The nanobody covered a stretch of β-sheet and the adjoining loops on a lipocalin/cytosolic fatty-acid binding domain-containing protein from Caprinae. This surface offered a mixture of nonpolar side chains, small polar groups, charges and accessible backbone. All structures and binding effects described here were predicted by computation, and none was measured.

Target sequence: MKAVFLTLLLGLVCAAQEAPAQPESSEITAKWYTIYMAADHKEKIEEGGPLRTYFRQLECIDSCEKMSITFILTNYDSCTLITVVAQRAEENVYHVDYMGKNSVQLIPASESMLVFYAENFDGEKTTKVTYALGKGDSLSQEDIQKYEEINNERGIPNENTEDGSNTDNCPK

Starting nanobody (VHH) sequence: QVQLVESGGGLVQAGGSLRLSCAASGSIFSNSLRGWYRQAPGKQRELVAAIVSDRNAFYADSVKGRFTLSRDNAKNTVYLQMNSLKPEDTAVYYCNVPKEESYWGQGTQVTVSS

Here is the predicted structure of the unmutated complex.
């Protein structure tokens, strides 16, 4: 008697890691606050660094063909509100001039966390930087873990993480 | 629309000084980010210095301590004072304002002879 192989069709959802699709305006346009930031060149996000930024607002313009980015740069105890407008270059990539050339990707990691990923080229070096953006002053443990995974995937050391929420001493 | 006009470039011996000016016309806010970039032949354009406010300026490591950035909001002008110039500072220097569209001037040539 030949054994009949019962082929169990596993509903193997290949969780094809969804490449970040084009983000929708509803996922982007909001007030956002930097809770954490991390970079492969840590000095860029340390006190006085050009990439130590405290987010305030993101806004899609023209069906997200442009993105308004509003943040605070602190230096010498000053709070300077800056708005730059990024242009969409590819489905999920924006370009903007700020302290050099930047390629930006937005990662809507959860309903409460948006990760802002940038590669900044200042003419001498490229810095990979992430900002974990939240709607309040903290993130859940689940969101923190997801942020750490995003940094790992990009080769950004998690030991280079800076606290954004407890160091944000500027008007909200 | 913003127009940027650089001036003050020229030929100078190593160790000398130059002062570059970037005059802007059109609508500019006092808290706008203003940058100086340079491009040597065959190289990518690199950030030299950037200023947001009177107290908030950044300098590339290669120019720190030698170059000073200042602004005159009444004249809508940013100045780059370049001291202790070296042959490796030879480049076309560009002024930049990153707004909805990144605005660039035509550039001013700085040549530093040894």
């Amino acid at each position: 008697m030949k054994a009949v192989f019962l082929t169990l069709l596993l509903g193997l959802v290949c969780a094809a890691q969804e490449a970040p699709a084009q983000p929708e305006s509803s996922e982007i346009t909001a007030k956002w606050y930097t809770i954490y930031m991390a970079a492969d060149h840590k000095e860029k996000i340390e006190e006085g660094g050009p990439l130590r930024t405290y987010f305030r607002q993101l806004e899609c313009i023209d069906s997200c063909e442009k993105m308004s980015i509003t943040f605070i740069l602190t230096n010498y105890d000053s709070c300077t509100l800056i708005t730059v407008v990024a242009q969409r270059a590819e489905e999920n990539v924006y370009h903007v001039d700020y302290m050099g050339k930047n390629s930006v990707q937005l990662i809507p990691a959860s309903e409460s966390m948006l990760v802002f990923y940038a590669e900044n080229f200042d003419g001498e070096k490229t810095t990979k930087v992430t900002y974990a953006l939240g709607k309040g002053d903290s993130l859940s443990q689940e969101d923190i873990q997801k942020y750490e995974e995003i940094n790992n995937e990009r080769g950004i050391p998690n030991e280079n993480t800076e606290d954004g929420s407890n160091t944000d001493n500027c008007p909200k | 629309q913003v127009q940027l006009v650089e001036s003050g470039g020229g030929l100078v011996q190593a160790g000398g000084s130059l002062r570059l000016s970037c005059a802007a016309s059109g609508s500019i806010f006092s808290n706008s980010l203003r940058g100086w970039y340079r491009q040597a032949p065959g190289k990518q354009r690199e950030l030299v210095a950037a200023i947001v406010s009177d107290r908030n300026a950044f300098y590339a490591d290669s120019v720190k301590g030698r170059f000073t950035l200042s602004r005159d909001n009444a004249k809508n002008t940013v100045y780059l004072q370049m001291n202790s110039l070296k042959p490796e500072d030879t480049a076309v220097y560009y002024c930049n304002v990153p707004k909805e569209e990144s605005y660039w001037g035509q550039g001013t040539q700085v040549t530093v002879s040894s």

Residues are numbered sequentially along each chain, without an antibody numbering scheme. At the start, all three CDRs touched the target, as did the framework residues Tyr37, Gln44, Glu46 and Leu47. Each design was made by editing the best nanobody so far, called the template.

The first design carried Pro98→His in CDR3, where the proline had rested against the target's Asp97. Predicted binding was greatly reduced, and the nanobody could not be placed on the target with confidence. A rigid imidazole ring may have been difficult to accommodate so close to the target strand.

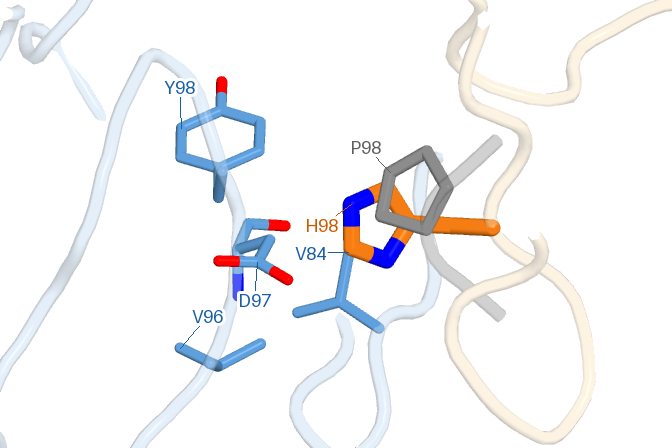
Pro98→His beside target Val84, Val96, Asp97 and Tyr98, with the old side chain in gray, the new one in orange and target residues in blue. Only one of the repeated predictions is pictured each time, with dashes for its possible hydrogen bonds; some don't hold up in repeat predictions, and the text doesn't count them.

Leu33→Val + Ala50→Asn altered two residues that met the target's Met99, with Leu33 in CDR1 also touching target Tyr98. This design was predicted to bind far worse and had no reliable bound arrangement. Shortening the leucine and introducing an amide in CDR2 could each have disturbed the nonpolar packing around the methionine, but their effects could not be separated.

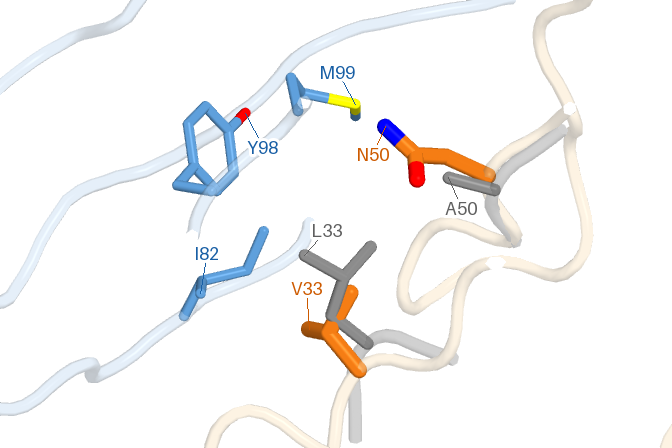
Leu33→Val + Ala50→Asn, laid onto the template's pose, with target Ile82, Tyr98 and Met99.

Leu33→Asp changed only the leucine lying against target Tyr98 and Met99. The result was expected to be a much weaker binder, and its position on the target was uncertain. A carboxylate is costly to remove from water, and these neighbours probably offered little in compensation.

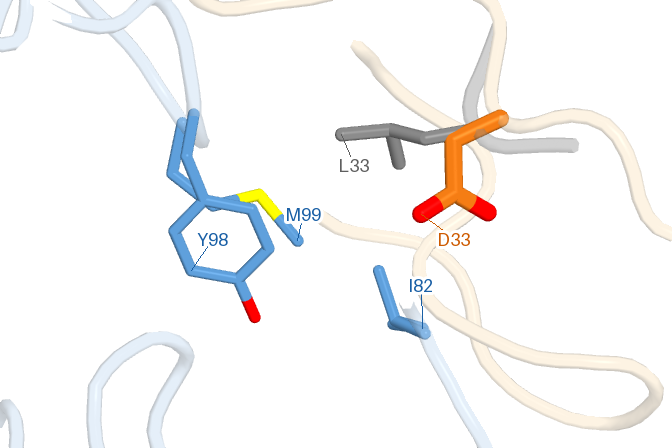
Leu33→Asp, superimposed on the template's pose, near target Ile82, Tyr98 and Met99.

In Leu33→Thr + Val52→Gly, the same leucine was replaced along with a CDR2 valine that touched target Thr80 and Ile82. Predicted binding fell sharply, and no dependable complex emerged. Both edits removed nonpolar surface, so either might have loosened the fit. The starting nanobody remained the template.

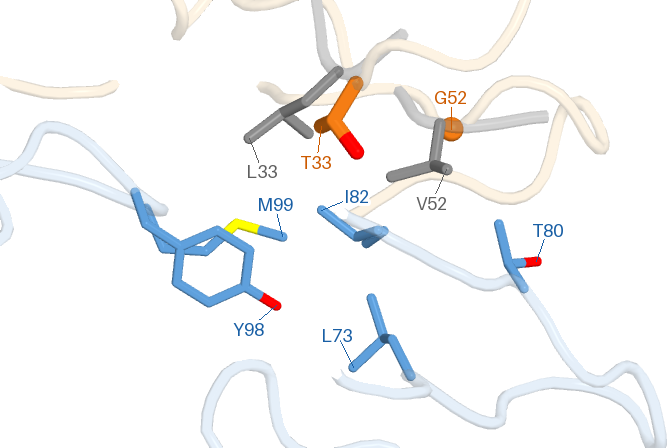
Leu33→Thr + Val52→Gly, overlaid on the template's pose, with target Thr80, Ile82, Tyr98 and Met99.

Pro98→Gln returned to the CDR3 proline beside target Asp97. Predicted binding was improved, and this design became the template. The glutamine kept the contact with Asp97 and added a hydrogen bond to its backbone. Histidine can also form hydrogen bonds, so the difference between the two plausibly lay in geometry, with the slimmer, more flexible glutamine able to reach a partner that the ring could not.

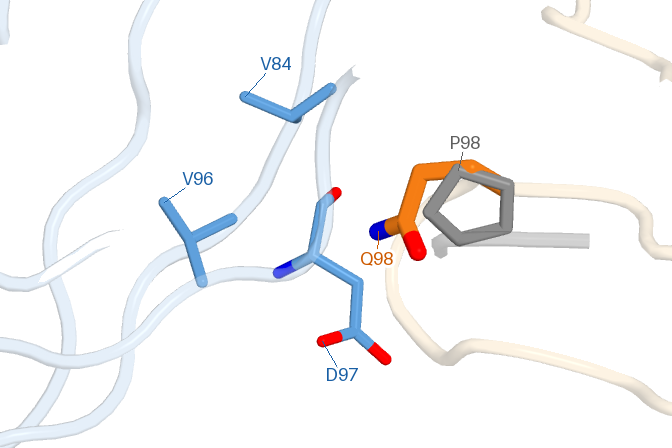
Pro98→Gln with target Val84, Val96 and Asp97.

Phe58→Ile replaced a CDR2 ring that lay across target Gly48, Gly49, Pro50, Leu73 and Met99. The design was predicted to bind far worse and could not be positioned reliably. Although isoleucine is hydrophobic, its branched shape probably could not reproduce the broad, flat contact that a phenyl ring makes with a glycine- and proline-containing loop.

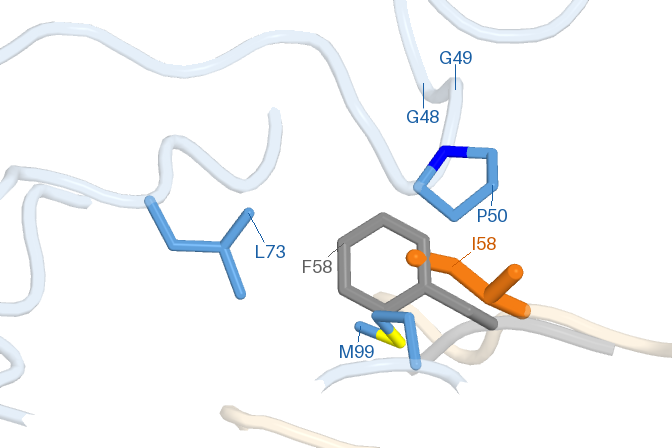
Phe58→Ile among target Gly48, Gly49, Pro50, Leu73 and Met99.

Glu100→Met exchanged a CDR3 glutamate, which leaned on target Val85, for an uncharged side chain of similar length. Predicted binding was reduced. The methionine touched target Thr83, and its backbone formed hydrogen bonds with those of Thr83 and Val85. These apparently favourable contacts did not explain the loss.

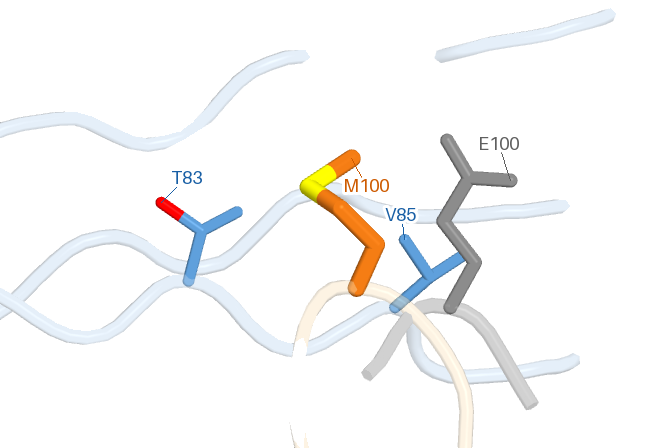
Glu100→Met next to target Thr83 and Val85.

Asn56→Asp placed a charge in CDR2, where the asparagine had touched target Asn75 and hydrogen-bonded to the backbone of target Leu73. This design was expected to be a weaker binder. The aspartate stayed against Asn75 but lost the hydrogen bond, perhaps because a carboxylate cannot donate one as an amide does. Farther away, the nanobody's Glu100 and Ser102 lost their packing against target Val85 and Asp97, respectively.

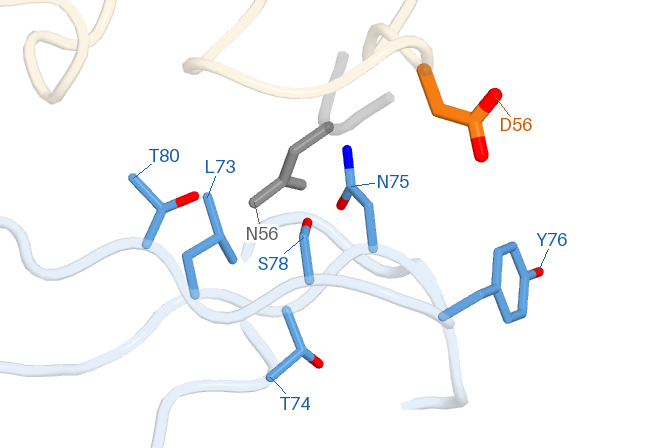
Asn56→Asp with target Leu73, Thr74, Asn75 and Ser78.

Phe29→Ser + Val52→Thr combined an edit in CDR1, at a residue without lasting target contact, with one at the valine resting on target Thr80. The pair was predicted to bind better, and both edits entered the template. Ser29 made no consistent contact either, while Thr52 preserved the packing on Thr80. New hydrogen bonds joined the nanobody's Asp54 to target Thr80 and its Asn56 to target Ser78. Threonine keeps valine's branched shape and may have suited this hydroxyl-rich patch, although an indirect effect of Ser29 was also possible.

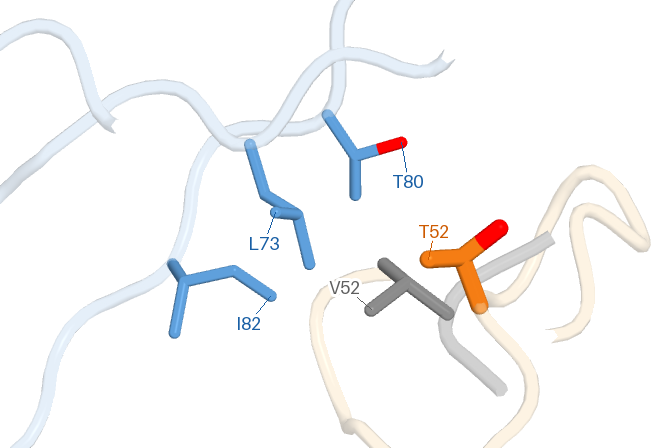
Val52→Thr beside target Leu73, Thr80 and Ile82.

In Arg34→Met + Glu100→Gly, the CDR1 arginine had no persistent target partner, whereas the glutamate by now both touched target Val85 and shared a backbone hydrogen bond with it. Predicted binding was improved, and both edits were carried forward. Met34 likewise had no regular partner, but the backbone of the new glycine paired with target Thr83 as well as Val85. The nanobody's Glu101 gained a salt bridge to target Lys66, while its Gln98 lost contact with target Val84.

Glycine's flexibility may have let CDR3 settle along the strand. However, methionine at position 100 had made the same backbone bonds in a design predicted to bind worse, so those bonds alone were an insufficient explanation, and Met34 may have contributed.

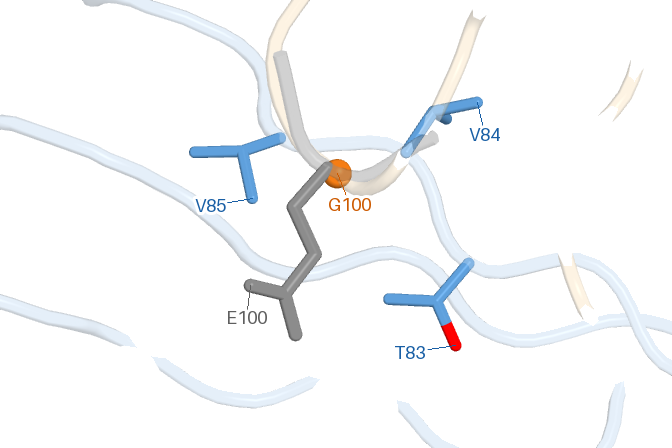
Glu100→Gly along target Thr83, Val84 and Val85.

Ser32→Asn + Asp54→Gly changed a CDR1 serine that grazed target Ile82 and a CDR2 aspartate that lay against target Ser78 and hydrogen-bonded to target Thr80. Predicted binding was essentially unchanged, and the template was retained. Asn32 remained at the margin of Ile82, and Gly54 only brushed the aspartate's former partners. The lost hydrogen bond may have been worth little more than the bonds to water that could replace it.

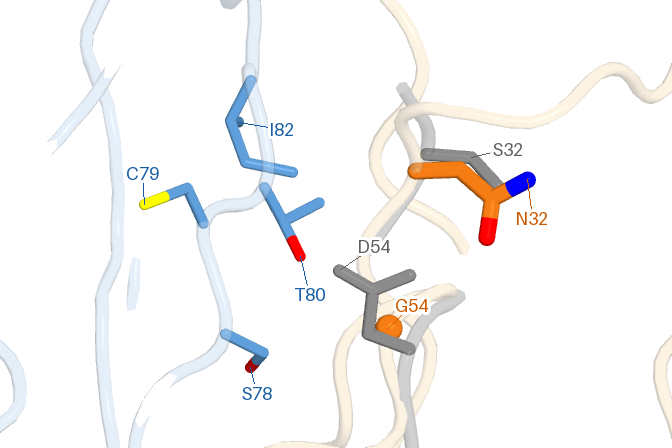
Ser32→Asn + Asp54→Gly with target Ser78, Cys79, Thr80 and Ile82.

Phe58→Pro edited the ring that, in this template, contacted target Gly49, Pro50, Leu73 and Met99. A large reduction in predicted binding followed. Proline reached only Met99, and in CDR3 both Gln98 and Ser102 lost their packing against target Asp97, with Ser102 also losing its hydrogen bond. Removing the broad ring, possibly compounded by proline's constraint on the backbone, appeared to unsettle the interface well beyond the edited site.

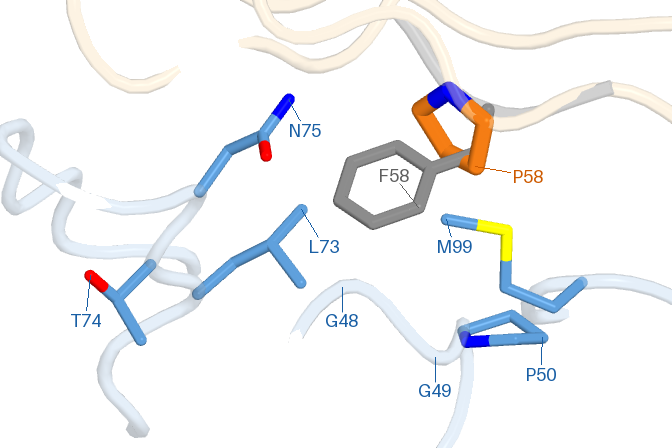
Phe58→Pro with target Gly49, Pro50, Leu73 and Met99.

Glu101→Ile replaced the CDR3 glutamate that formed the salt bridge with target Lys66. The design was predicted to bind about as well as the template and was not adopted. Isoleucine made only glancing contact with target Val85, and the nanobody's Gln98 regained its contact with target Val84. Either the salt bridge contributed little, as is common on protein surfaces, or the recovered packing offset its loss.

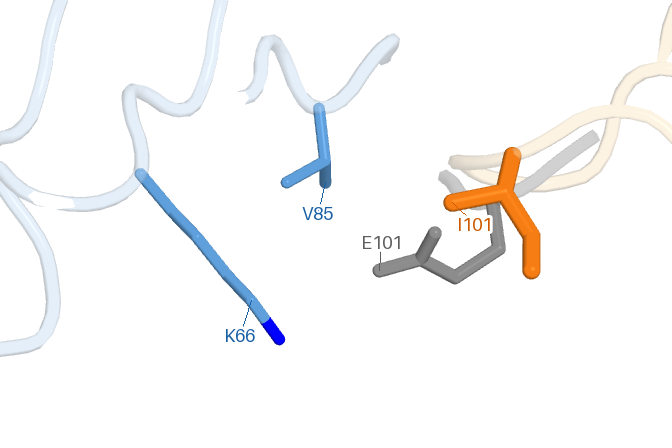
Glu101→Ile near target Lys66 and Val85.

Phe58→Leu + Gln98→His altered both the ring on target Gly49, Pro50, Leu73 and Met99 and the glutamine bonded to the backbone of target Asp97. This nanobody was expected to be a far weaker binder, and no trustworthy placement was found. The result agreed with the earlier losses on removing the phenyl ring or introducing this histidine, although neither edit could be blamed individually.

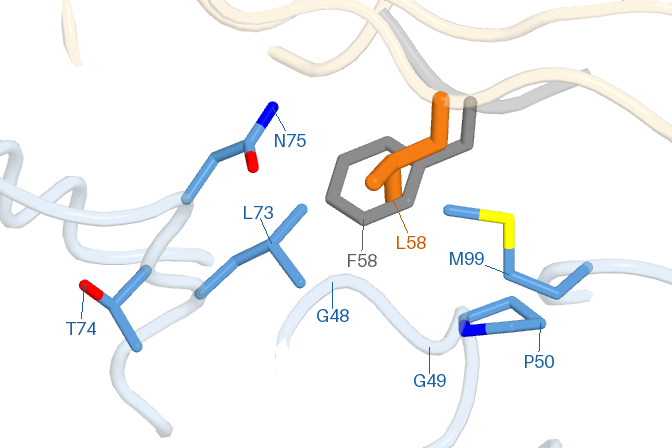
Phe58→Leu with target Gly49, Pro50, Leu73 and Met99.

Asp54→Gly, made alone, removed the side chain that touched target Ser78 and hydrogen-bonded to target Thr80. Predicted binding stayed about the same, so the template kept its aspartate. The glycine made only faint contact with those residues, while the nanobody's Asn56 gained a hydrogen bond to the backbone of target Thr74. As in the earlier paired edit, the aspartate seemed dispensable, perhaps because this polar patch offered alternative bonds.

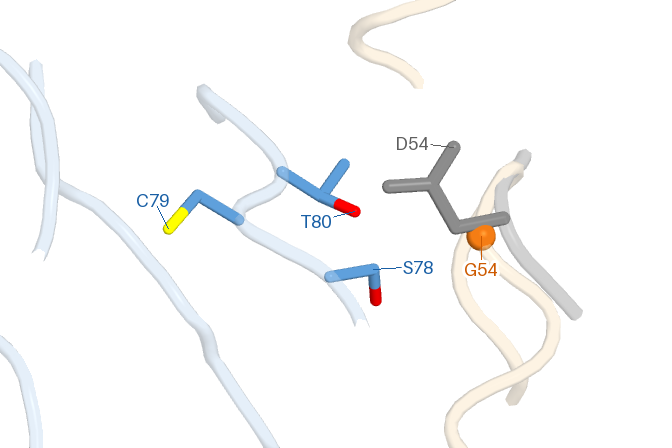
Asp54→Gly beside target Ser78, Cys79 and Thr80.

The best design overall carried Phe29→Ser + Arg34→Met + Val52→Thr + Pro98→Gln + Glu100→Gly. It was predicted to bind far better than the starting nanobody, and its interface was modelled with confidence.

Final nanobody sequence: QVQLVESGGGLVQAGGSLRLSCAASGSISSNSLMGWYRQAPGKQRELVAAITSDRNAFYADSVKGRFTLSRDNAKNTVYLQMNSLKPEDTAVYYCNVQKGESYWGQGTQVTVSS

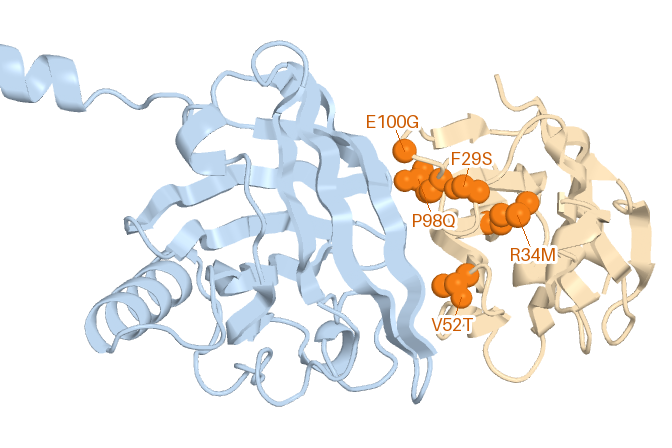
The whole final complex, with the target in pale blue, the nanobody in pale orange and side chains that differ from the start as orange spheres.

Taken together, the predictions favoured a binder that surrounded the target's Met99 with nonpolar side chains, here Leu33, Leu47, Ala50 and Phe58. The evidence was strongest for leucine at position 33 and a flat aromatic ring at position 58, since every design that replaced either was predicted to bind far worse. Around this centre, the favoured designs made hydrogen bonds to the target's backbone, through a flexible glutamine at binder position 98 and through the main chain at binder position 100, where glycine was beneficial in company with Met34. The framework's Tyr37 and Leu47 also bonded to backbone, at target Gly100 and Asp122, but were never edited.

Elsewhere on the binder, the predictions preferred a neutral amide at position 56 and supported a small branched residue at position 52, where threonine was adopted together with Ser29. The charged contacts of Asp54 and Glu101 could each be given up at little predicted cost. The choices to avoid were shorter or polar residues in the cluster around target Met99, loss of the aromatic ring at binder position 58, and aspartate at 56, histidine at 98 or methionine at 100 in the binder.